The target is a bacterial thioredoxin-dependent peroxiredoxin, an enzyme that reduces peroxides. Its binding site is largely a cluster of loops mixing hydrophobic and positively charged side chains, together with the start of a neighbouring helix and part of the N-terminal helix.

Target sequence: MNLRPVLALAAFLTMSLFSSAEPLAVGATAPALSAVTETGATLALADVYAKQPFTLVYFYPKADTPGCTAQGCSLRDSFEDLSAKGVAVIGVSTDKPAAQKAFKEKYNLPFTLIADHDKKVVEAFGVPTTMGFAKRQAFLIKGGKIVWADYSASTREQAADVLKVIAAQ

Starting design, a four-helix minibinder of 81 residues: DKMQEELEYYLSRLYTLQIEELLKAGITFEEIDESVWRLSEENEKYIIDRIKELIENGEDVMEFVDELVKEMVEIFKREKQ

A model of the two together, with the target as the first chain:
């Protein structure tokens, strides 16, 4: 059966102007669940929050795609500066551990990537998804609370954005 | 399960091909991110259900994905004007 799906889809993108999501707001308690890392190990997020004054938790749609690579490389290139200012970094996507590990190794990302295939971390932060892919958002955590959130996070400028926020703290 | 694995494969192909074609057309990462998240829940469900149906029937899923990418790109170009 040959259907013409192109005509049926013409209205899709024009009718979705008000997609709603309720990501965590500034002042909310940072989710303290356990998550699966790129190596398949379990990591308690509360332990990460406790080790450094700040934790950046950032979300991206899919490992090893151009925007996600630009974002990760931005943070990598400023990682010494971020670390010196007491900022831990965690990247999150719904990819499986093998894909996150390959992404981390390919671009020499020096921070943990969460393989949130079951969407537990995504849901805990209220990050919207479409077709299983997380929206690009970023959250800065201090003292177990969200102190800054960007619901349309940058790619190439991600590290600069975070460093500016840190300087204002 | 095998259906979920096949679905994830095709959704990943849809995402990556759409990005690739939009970048070729000179659309920025930021504009692409904004466009992707304008997809309504109804349209998302339609895409997922259609891909599942094609997989179940042994039909050509990539033909649907390729046509969908073309339409998404054309809609984006019209809206940008």
């Amino acid at each position: 059966m040959n259907l013409r799906p192109v005509l049926a889809l013409a209205a899709f993108l024009t009718m979705s102007l008000f997609s709603s999501a309720e990501p965590l707001a500034v002042g909310a308690t940072a989710p303290a669940l356990s998550a699966v890392t790129e190596t398949g190990a379990t990591l308690a997020l509360a332990d990460v929050y406790a080790k450094q004054p700040f934790t950046l938790v950032y979300f991206y749609p899919k490992a090893d795609t151009p925007g996600c690579t630009a974002q990760g490389c931005s943070l990598r290139d400023s990682f010494e500066d971020l670390s010196a200012k007491g900022v831990a970094v965690i990247g999150v996507s719904t990819d499986k551990p093998a894909a996150q590990k390959a992404f981390k190794e390919k671009y020499n990302l020096p921070f943990t990537l969460i393989a949130d295939h079951d969407k537990k971390v995504v849901e805990a932060f209220g990050v919207p998804t479409t077709m299983g892919f997380a929206k690009r958002q970023a959250f800065l955590i201090k003292g177990g609370k969200i102190v800054w959130a960007d619901y349309s996070a940058s790619t190439r400028e991600q590290a600069a954005d975070v460093l500016k926020v840190i300087a204002a703290q | 399960d095998k259906m979920q694995e096949e679905l994830e494969y095709y959704l990943s192909r849809l995402y990556t091909l759409q990005i690739e074609e939009l970048l070729k057309a000179g659309i920025t990462f930021e504009e692409i991110d904004e466009s992707v998240w304008r997809l309504s829940e109804e349209n998302e469900k339609y895409i997922i259900d259609r891909i599942k149906e094609l997989i179940e029937n042994g039909e050509d899923v990539m033909e649907f994905v390729d046509e969908l990418v073309k339409e998404m790109v054309e809609i984006f170009k019209r809206e940008k004007q």

At the outset, binder helix 1 lies across target Lys62, Pro66, Met131 and Phe133. Helix 2 reaches target Lys135, Arg136 and Arg156, helix 3 meets Met131, and helices 3 and 4 touch the target's N-terminal stretch. All structures and binding outcomes here are computed rather than measured. Each step makes substitutions in the parent sequence, meaning the best binder so far, and is compared with it.

## Step 1: Ile19Ser

For the Ile19Ser variant, the predicted binding affinity improves. Ile19, on binder helix 1, rests against target Pro66, which the smaller serine only grazes. Nearby, binder Thr16 moves from target Lys62 to Thr65, and binder Ser12 loses its hydrogen bond to Lys62. A small side chain may let the helix settle more comfortably. Ser19 is carried forward.

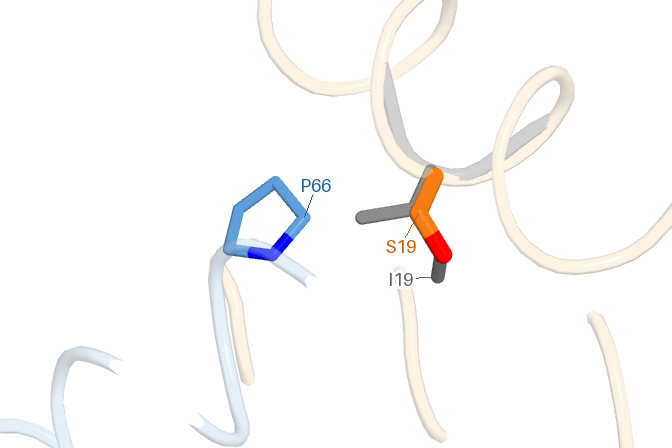
Ile19Ser beside target Pro66, with the old binder laid onto the new pose, the old side chain gray, the new one orange and the target residue blue. The close-ups each come from a single predicted structure, whose polar contacts are dashed; a bond that most other predictions lack is treated as absent in the text.

## Step 2: Ser19His/Trp37Phe/Ile55Leu

Introduced into the parent sequence, Ser19His/Trp37Phe/Ile55Leu produces a predicted loss in binding. His19 finds no stable partner, and binder position 55 has none before or after. On helix 2, Phe37 keeps most of the tryptophan's loop contacts, trading target Pro128 for Phe133. Renewed bulk at position 19 could be responsible, but the three effects cannot be separated.

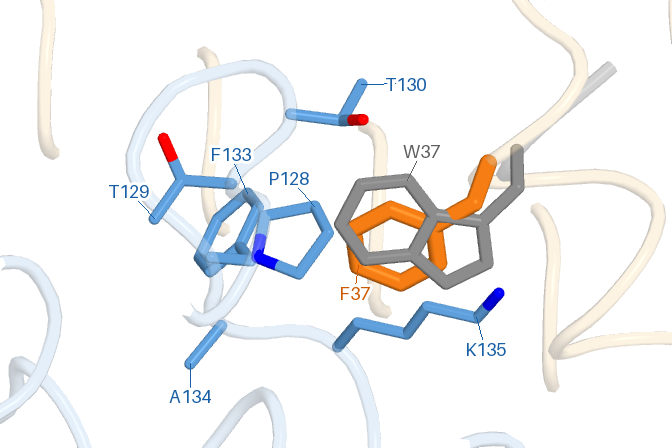
Trp37Phe beside target Pro128, Thr130, Phe133 and Lys135.

## Step 3: Leu11Met/Ser12Glu/Phe29Glu

As I read the prediction, Leu11Met/Ser12Glu/Phe29Glu is a large loss for binding. Met11 keeps the leucine's contacts with target Met131 and Phe133, while Glu12 and Glu29 form salt bridges to target Lys62 and Arg156, respectively. However, position 29 lets go of target Pro66 and Ala70, and binder Glu8 loses its hydrogen bond to target His117. The new charge pairs apparently cannot compensate.

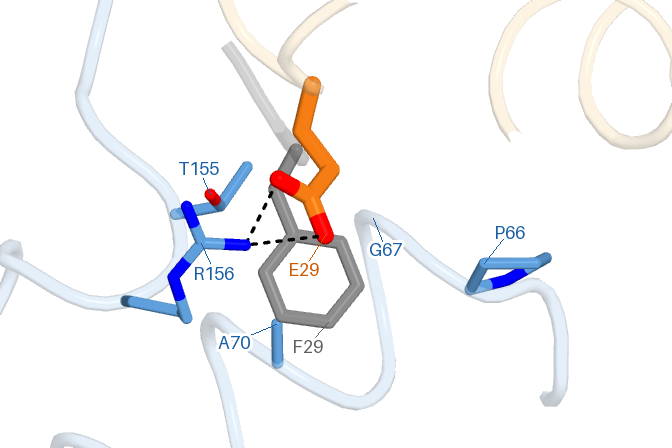
Phe29Glu among target Pro66, Gly67, Ala70, Thr155 and Arg156.

## Step 4: Glu5Gln/Asp33Ser/Glu44Phe

For the Glu5Gln/Asp33Ser/Glu44Phe variant, the computed affinity declines sharply. In the parent, Glu5 only brushes target Lys96, but Asp33 forms a salt bridge with target Arg136, and Glu44 lies against target Thr130 and Met131, hydrogen bonding to the latter's backbone. The variant cannot be placed reliably on the target, so blaming the removal of these polar anchors remains a guess.

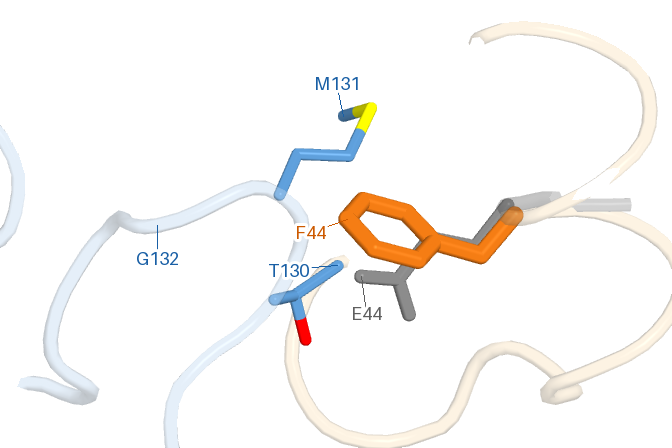
Glu44Phe near target Thr130, Met131 and Gly132, with the variant laid onto the parent's pose.

## Step 5: Phe29Glu

On its own, Phe29Glu produces a loss in modelled binding. From helix 2, the phenylalanine spans target Pro66, Gly67, Ala70, Thr155 and Arg156. Glutamate pairs with the arginine but gives up Pro66 and Ala70, suggesting that this patch rewards a broad nonpolar surface more than a complementary charge.

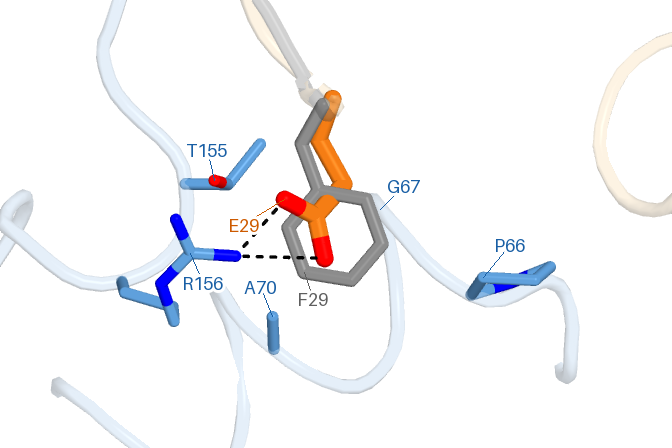
Phe29Glu between target Pro66, Ala70 and Arg156, with the old binder laid onto the new pose.

## Step 6: Ser12His/Trp37Glu/Arg38Lys

The way I see it, Ser12His/Trp37Glu/Arg38Lys is a predicted gain for binding. His12 adds a hydrogen bond to target Lys62 and a contact with Phe133. Trp37 lies along the target loop from Pro128 to Lys135, whereas Glu37 touches only Lys135. Lys38 skims target Phe12, where the arginine has no lasting contact.

The binder also shifts, bringing its Leu39 against target Thr130. This step cannot assign credit, and all three substitutions enter the parent sequence.

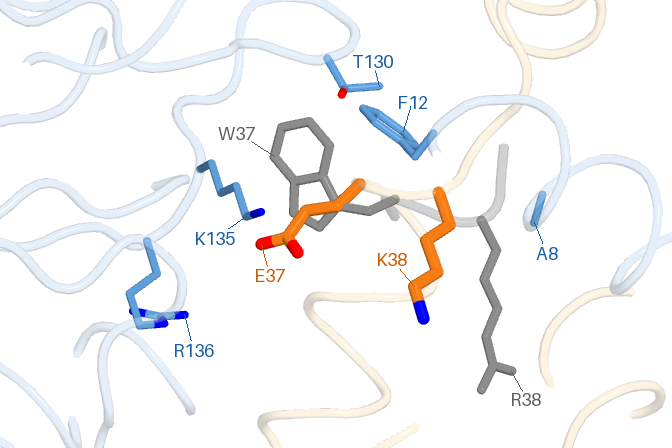
Trp37Glu and Arg38Lys with target Phe12, Thr130, Lys135 and Arg136, the old binder laid onto the new pose.

## Step 7: Glu37Trp

For the Glu37Trp variant, the predicted affinity falls steeply. The restored tryptophan reaches beyond target Lys135 to cover the loop again, but the binder moves and its Ile47 loses target Met131. This isolates position 37: glutamate is favored despite touching less. Perhaps the bulky ring interferes with seating elsewhere, while an acid suits the neighbourhood of target Lys135 and Arg136.

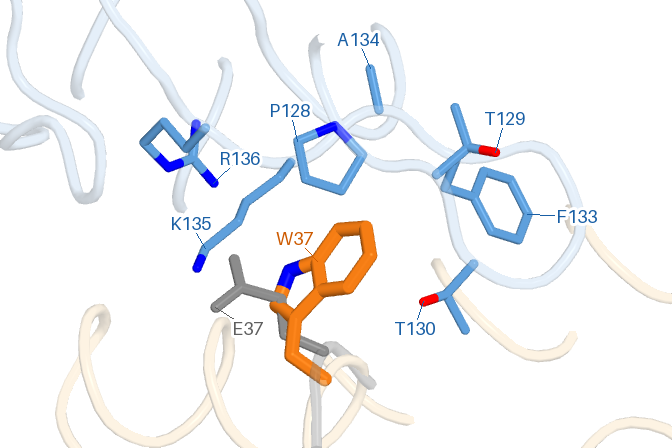
Glu37Trp along the target loop containing Pro128, Thr130, Phe133 and Lys135.

## Step 8: Leu11Pro/Phe29Leu/Ile47Ala

Introduced into the parent sequence, Leu11Pro/Phe29Leu/Ile47Ala produces a large loss in computed binding. Leu29 retains only target Pro66 and Arg156 from the phenylalanine's patch, and Ala47 no longer reaches target Met131. Pro11 still touches target Met131 and Phe133, but proline lacks the backbone hydrogen that a helix uses for bonding. Any of the three could contribute.

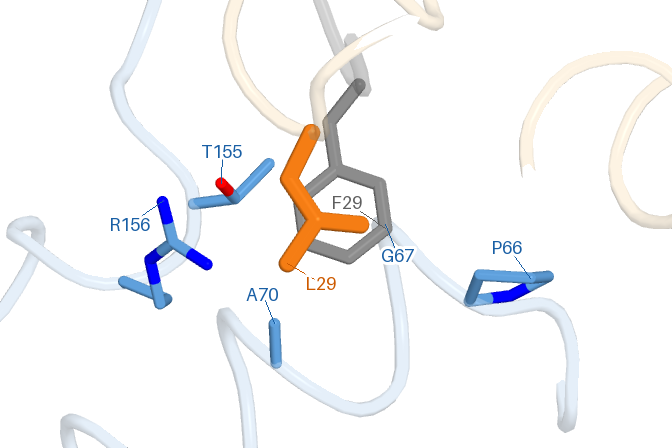
Phe29Leu among target Pro66, Gly67, Ala70, Thr155 and Arg156.

## Step 9: Ile27Ala

To my eye, Ile27Ala is a non-event for predicted binding. This position, in the loop between binder helices 1 and 2, makes no sustained target contact with either side chain. The pose moves and some contacts elsewhere change, with no net effect. The parent keeps Ile27.

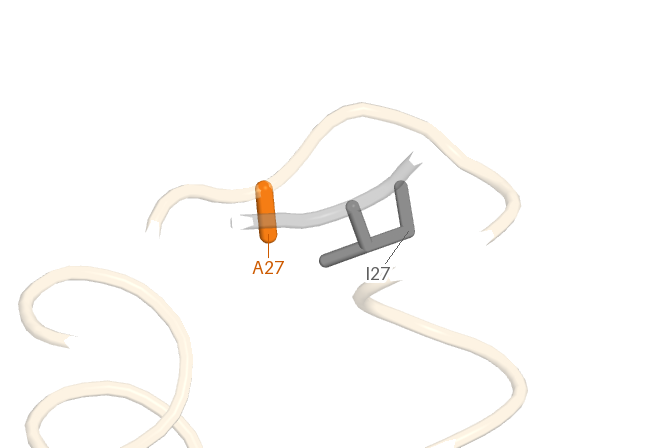
Ile27Ala, with no target residue close enough to draw.

## Step 10: His12Ser

For the His12Ser variant, the modelled affinity improves. Serine stays against target Lys62 but gives up the histidine's hydrogen bond to it and its contact with target Phe133, and the pose shifts. These contacts do not explain the gain, though the result suggests His12 was a passenger in step 6. Ser12 returns to the parent sequence, alongside Ser19, Glu37 and Lys38.

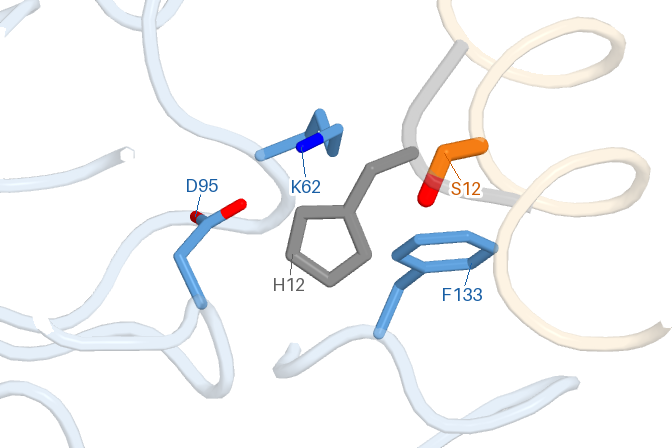
His12Ser near target Lys62, Asp95 and Phe133.

## Step 11: Tyr15Trp

Placed in the new parent, Tyr15Trp produces a predicted loss in binding. On helix 1, Tyr15 nestles among target Pro61, Lys62, Thr65 and Phe133. Tryptophan exchanges Thr65 for Met131, and binder Thr16 loses Thr65 too. The larger ring seems to displace the helix, at a cost that a new salt bridge from binder Glu37 to target Lys135 does not cover.

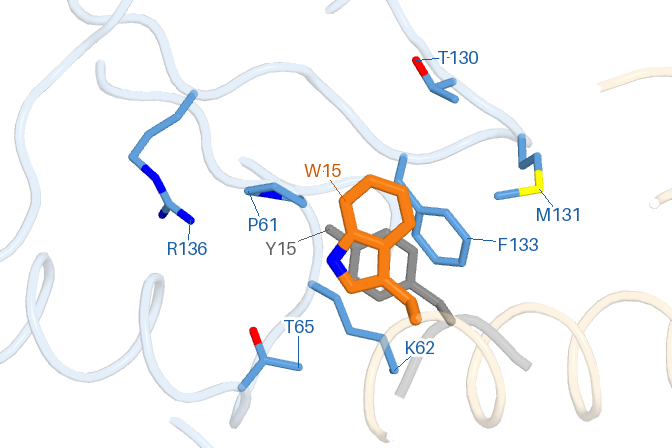
Tyr15Trp among target Pro61, Lys62, Thr65, Met131 and Phe133.

## Step 12: Ser19Leu

As I read the model, Ser19Leu is a major loss for binding. Ser19 sits just within reach of target Thr65 and Pro66, and the leucine variant yields no trustworthy pose to inspect. Taken with the isoleucine and histidine results, this points to limited room at position 19.

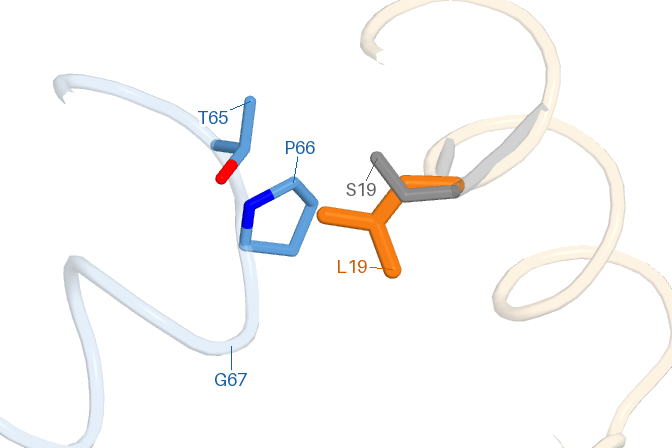
Ser19Leu beside target Thr65, Pro66 and Gly67, with the variant laid onto the parent's pose.

## Step 13: Glu8Asp/Ser19Leu/Asp33Glu

For the Glu8Asp/Ser19Leu/Asp33Glu variant, the expected affinity drops heavily. Both acid swaps keep their charge but alter their reach, where the parent bonds Glu8 to target His117 and Asp33 to target Arg136. The variant's placement is too uncertain to show whether those bonds survive. Since Ser19Leu alone causes a large predicted loss, we learn little about the acids.

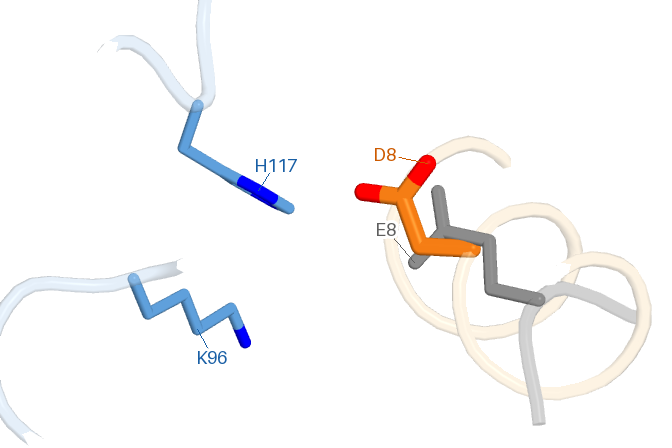
Glu8Asp near target Lys96 and His117.

## Step 14: Leu14Ala/Glu37His/Ile48Lys

Introduced together, Leu14Ala/Glu37His/Ile48Lys produces a large loss in modelled binding. Ala14 loses the leucine's contact with target Met131, while Lys48 presses on that methionine, which Ile48 hardly reaches. His37 keeps target Lys135 and adds a hydrogen bond to Thr130, but lacks the negative charge. Poorer hydrophobic cover for Met131 and the missing acid are both plausible causes.

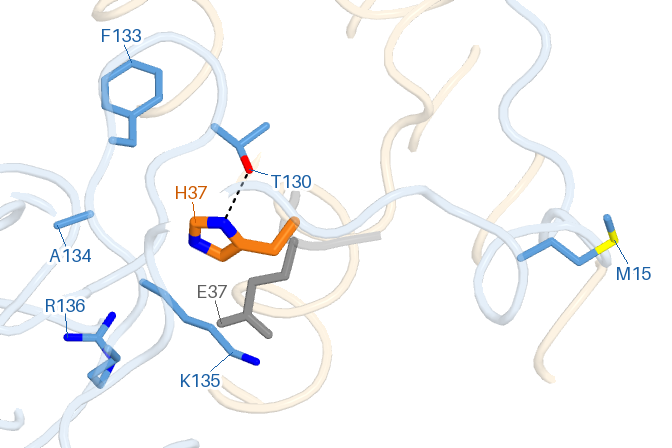
Glu37His near target Thr130, Phe133, Lys135 and Arg136.

## Step 15: Glu74Lys

The way I see it, Glu74Lys makes no real difference to computed binding. Although the pose shifts, neither side chain holds a target contact from this spot on helix 4, which probably explains why a charge reversal is tolerated. The parent keeps Glu74.

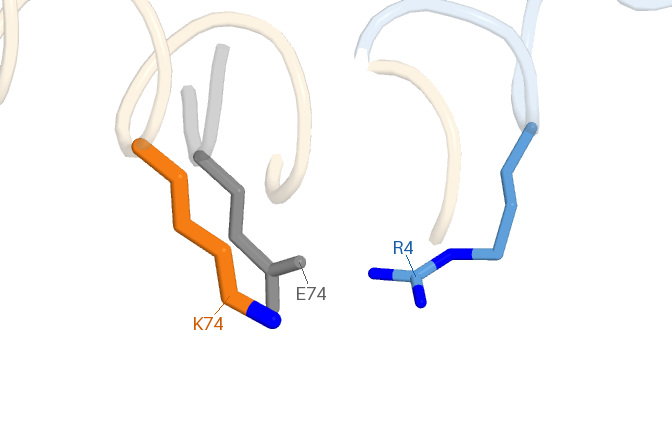
Glu74Lys with target Arg4.

## Step 16: Glu8Asp/Phe29Gly/Tyr46Ile

For the Glu8Asp/Phe29Gly/Tyr46Ile variant, the predicted affinity declines. Asp8 preserves the hydrogen bond to target His117 but not the packing, and Ile46 gains a contact with target Val6 that the tyrosine lacks. Gly29 vacates the phenylalanine's patch, only skimming target Thr155 and Arg156. That is my leading suspect, though it is not isolated here.

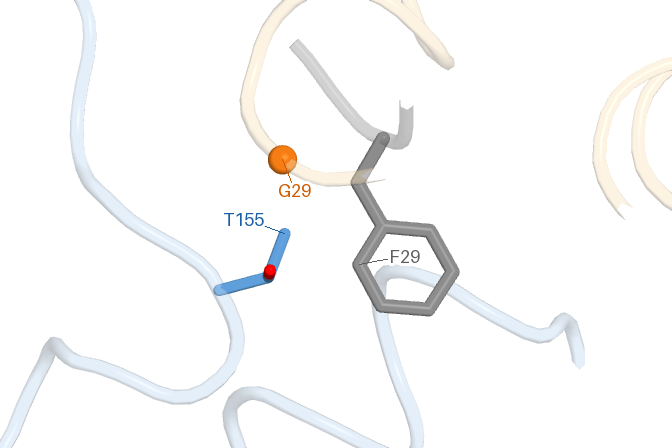
Phe29Gly near target Thr155, with the old binder laid onto the new pose.

## Step 17: Tyr46Phe

Introduced into the parent sequence, Tyr46Phe produces no net change in predicted binding. Tyr46, on helix 3, has no persistent partner, while phenylalanine touches target Leu3. This extra contact with the N-terminal helix appears to be worth little, and Tyr46 stays.

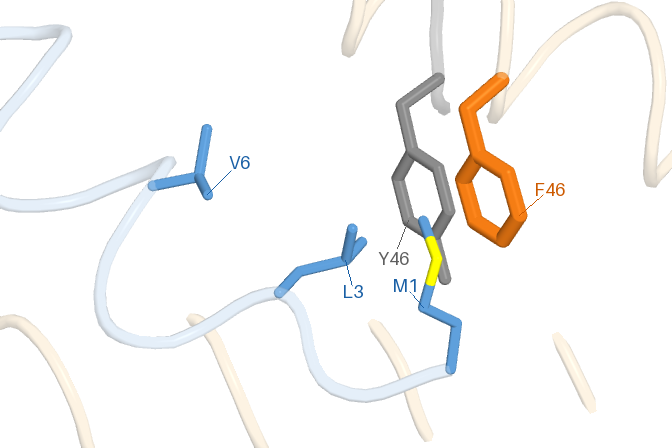
Tyr46Phe near target Met1, Leu3 and Val6.

## Step 18: Glu20Thr/Phe29Thr/Glu74Asp

I read Glu20Thr/Phe29Thr/Glu74Asp as a loss for modelled binding. Thr20 keeps the glutamate's contact with target Pro66, and binder position 74 remains unengaged. Thr29 hydrogen bonds to target Thr155 but loses Ala70 and Arg156. Again, a polar bond seems a poor trade for the ring's coverage, although the other substitutions may contribute.

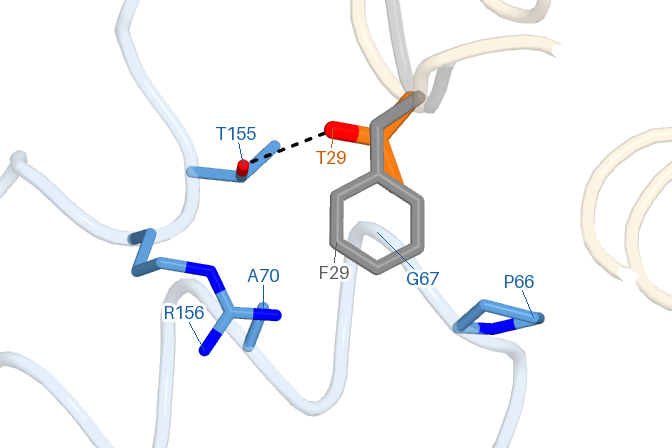
Phe29Thr among target Pro66, Gly67, Ala70, Thr155 and Arg156.

## What this target wants

The best design is the parent sequence from step 10. It differs from the start by Ile19Ser/Trp37Glu/Arg38Lys and is predicted to bind far better, with a confidently modelled interface.

Final sequence: DKMQEELEYYLSRLYTLQSEELLKAGITFEEIDESVEKLSEENEKYIIDRIKELIENGEDVMEFVDELVKEMVEIFKREKQ

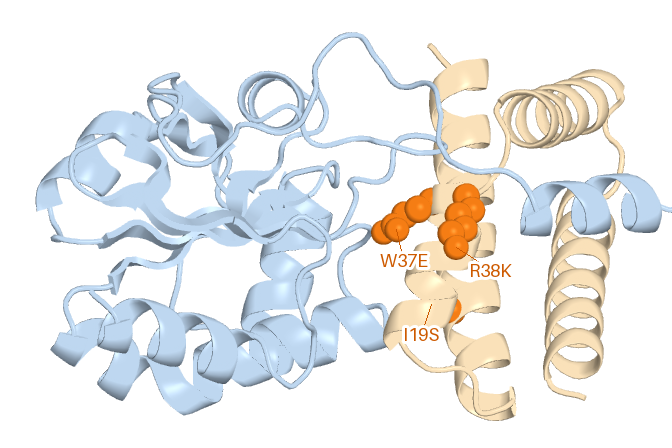
The final complex, with the target pale blue, the binder pale orange and side chains that differ from the start as orange spheres.

The predictions favor phenylalanine at binder position 29, spanning target Pro66 and Arg156, and tyrosine over tryptophan at position 15, beside target Pro61 and Thr65. Every variant replacing Phe29 fares worse. The favored design also surrounds target Met131 with hydrophobic Leu11, Leu14 and Ile47, and has three acidic anchors: Glu8 to target His117, Asp33 to target Arg136, and Glu44 to the backbone of target Met131. These six positions change only in combinations, so their individual importance is less certain.

Elsewhere, the predictions favor restraint: serine at binder positions 12 and 19, and glutamate rather than tryptophan at 37, next to target Lys135. Binder positions 27, 46 and 74 tolerate the single substitutions tried. The things to avoid are bulk at 19, small or polar replacements at 29 and, probably, thinner packing around target Met131. An added salt bridge or hydrogen bond does not guarantee better predicted binding, which seems to depend more on how the whole binder sits.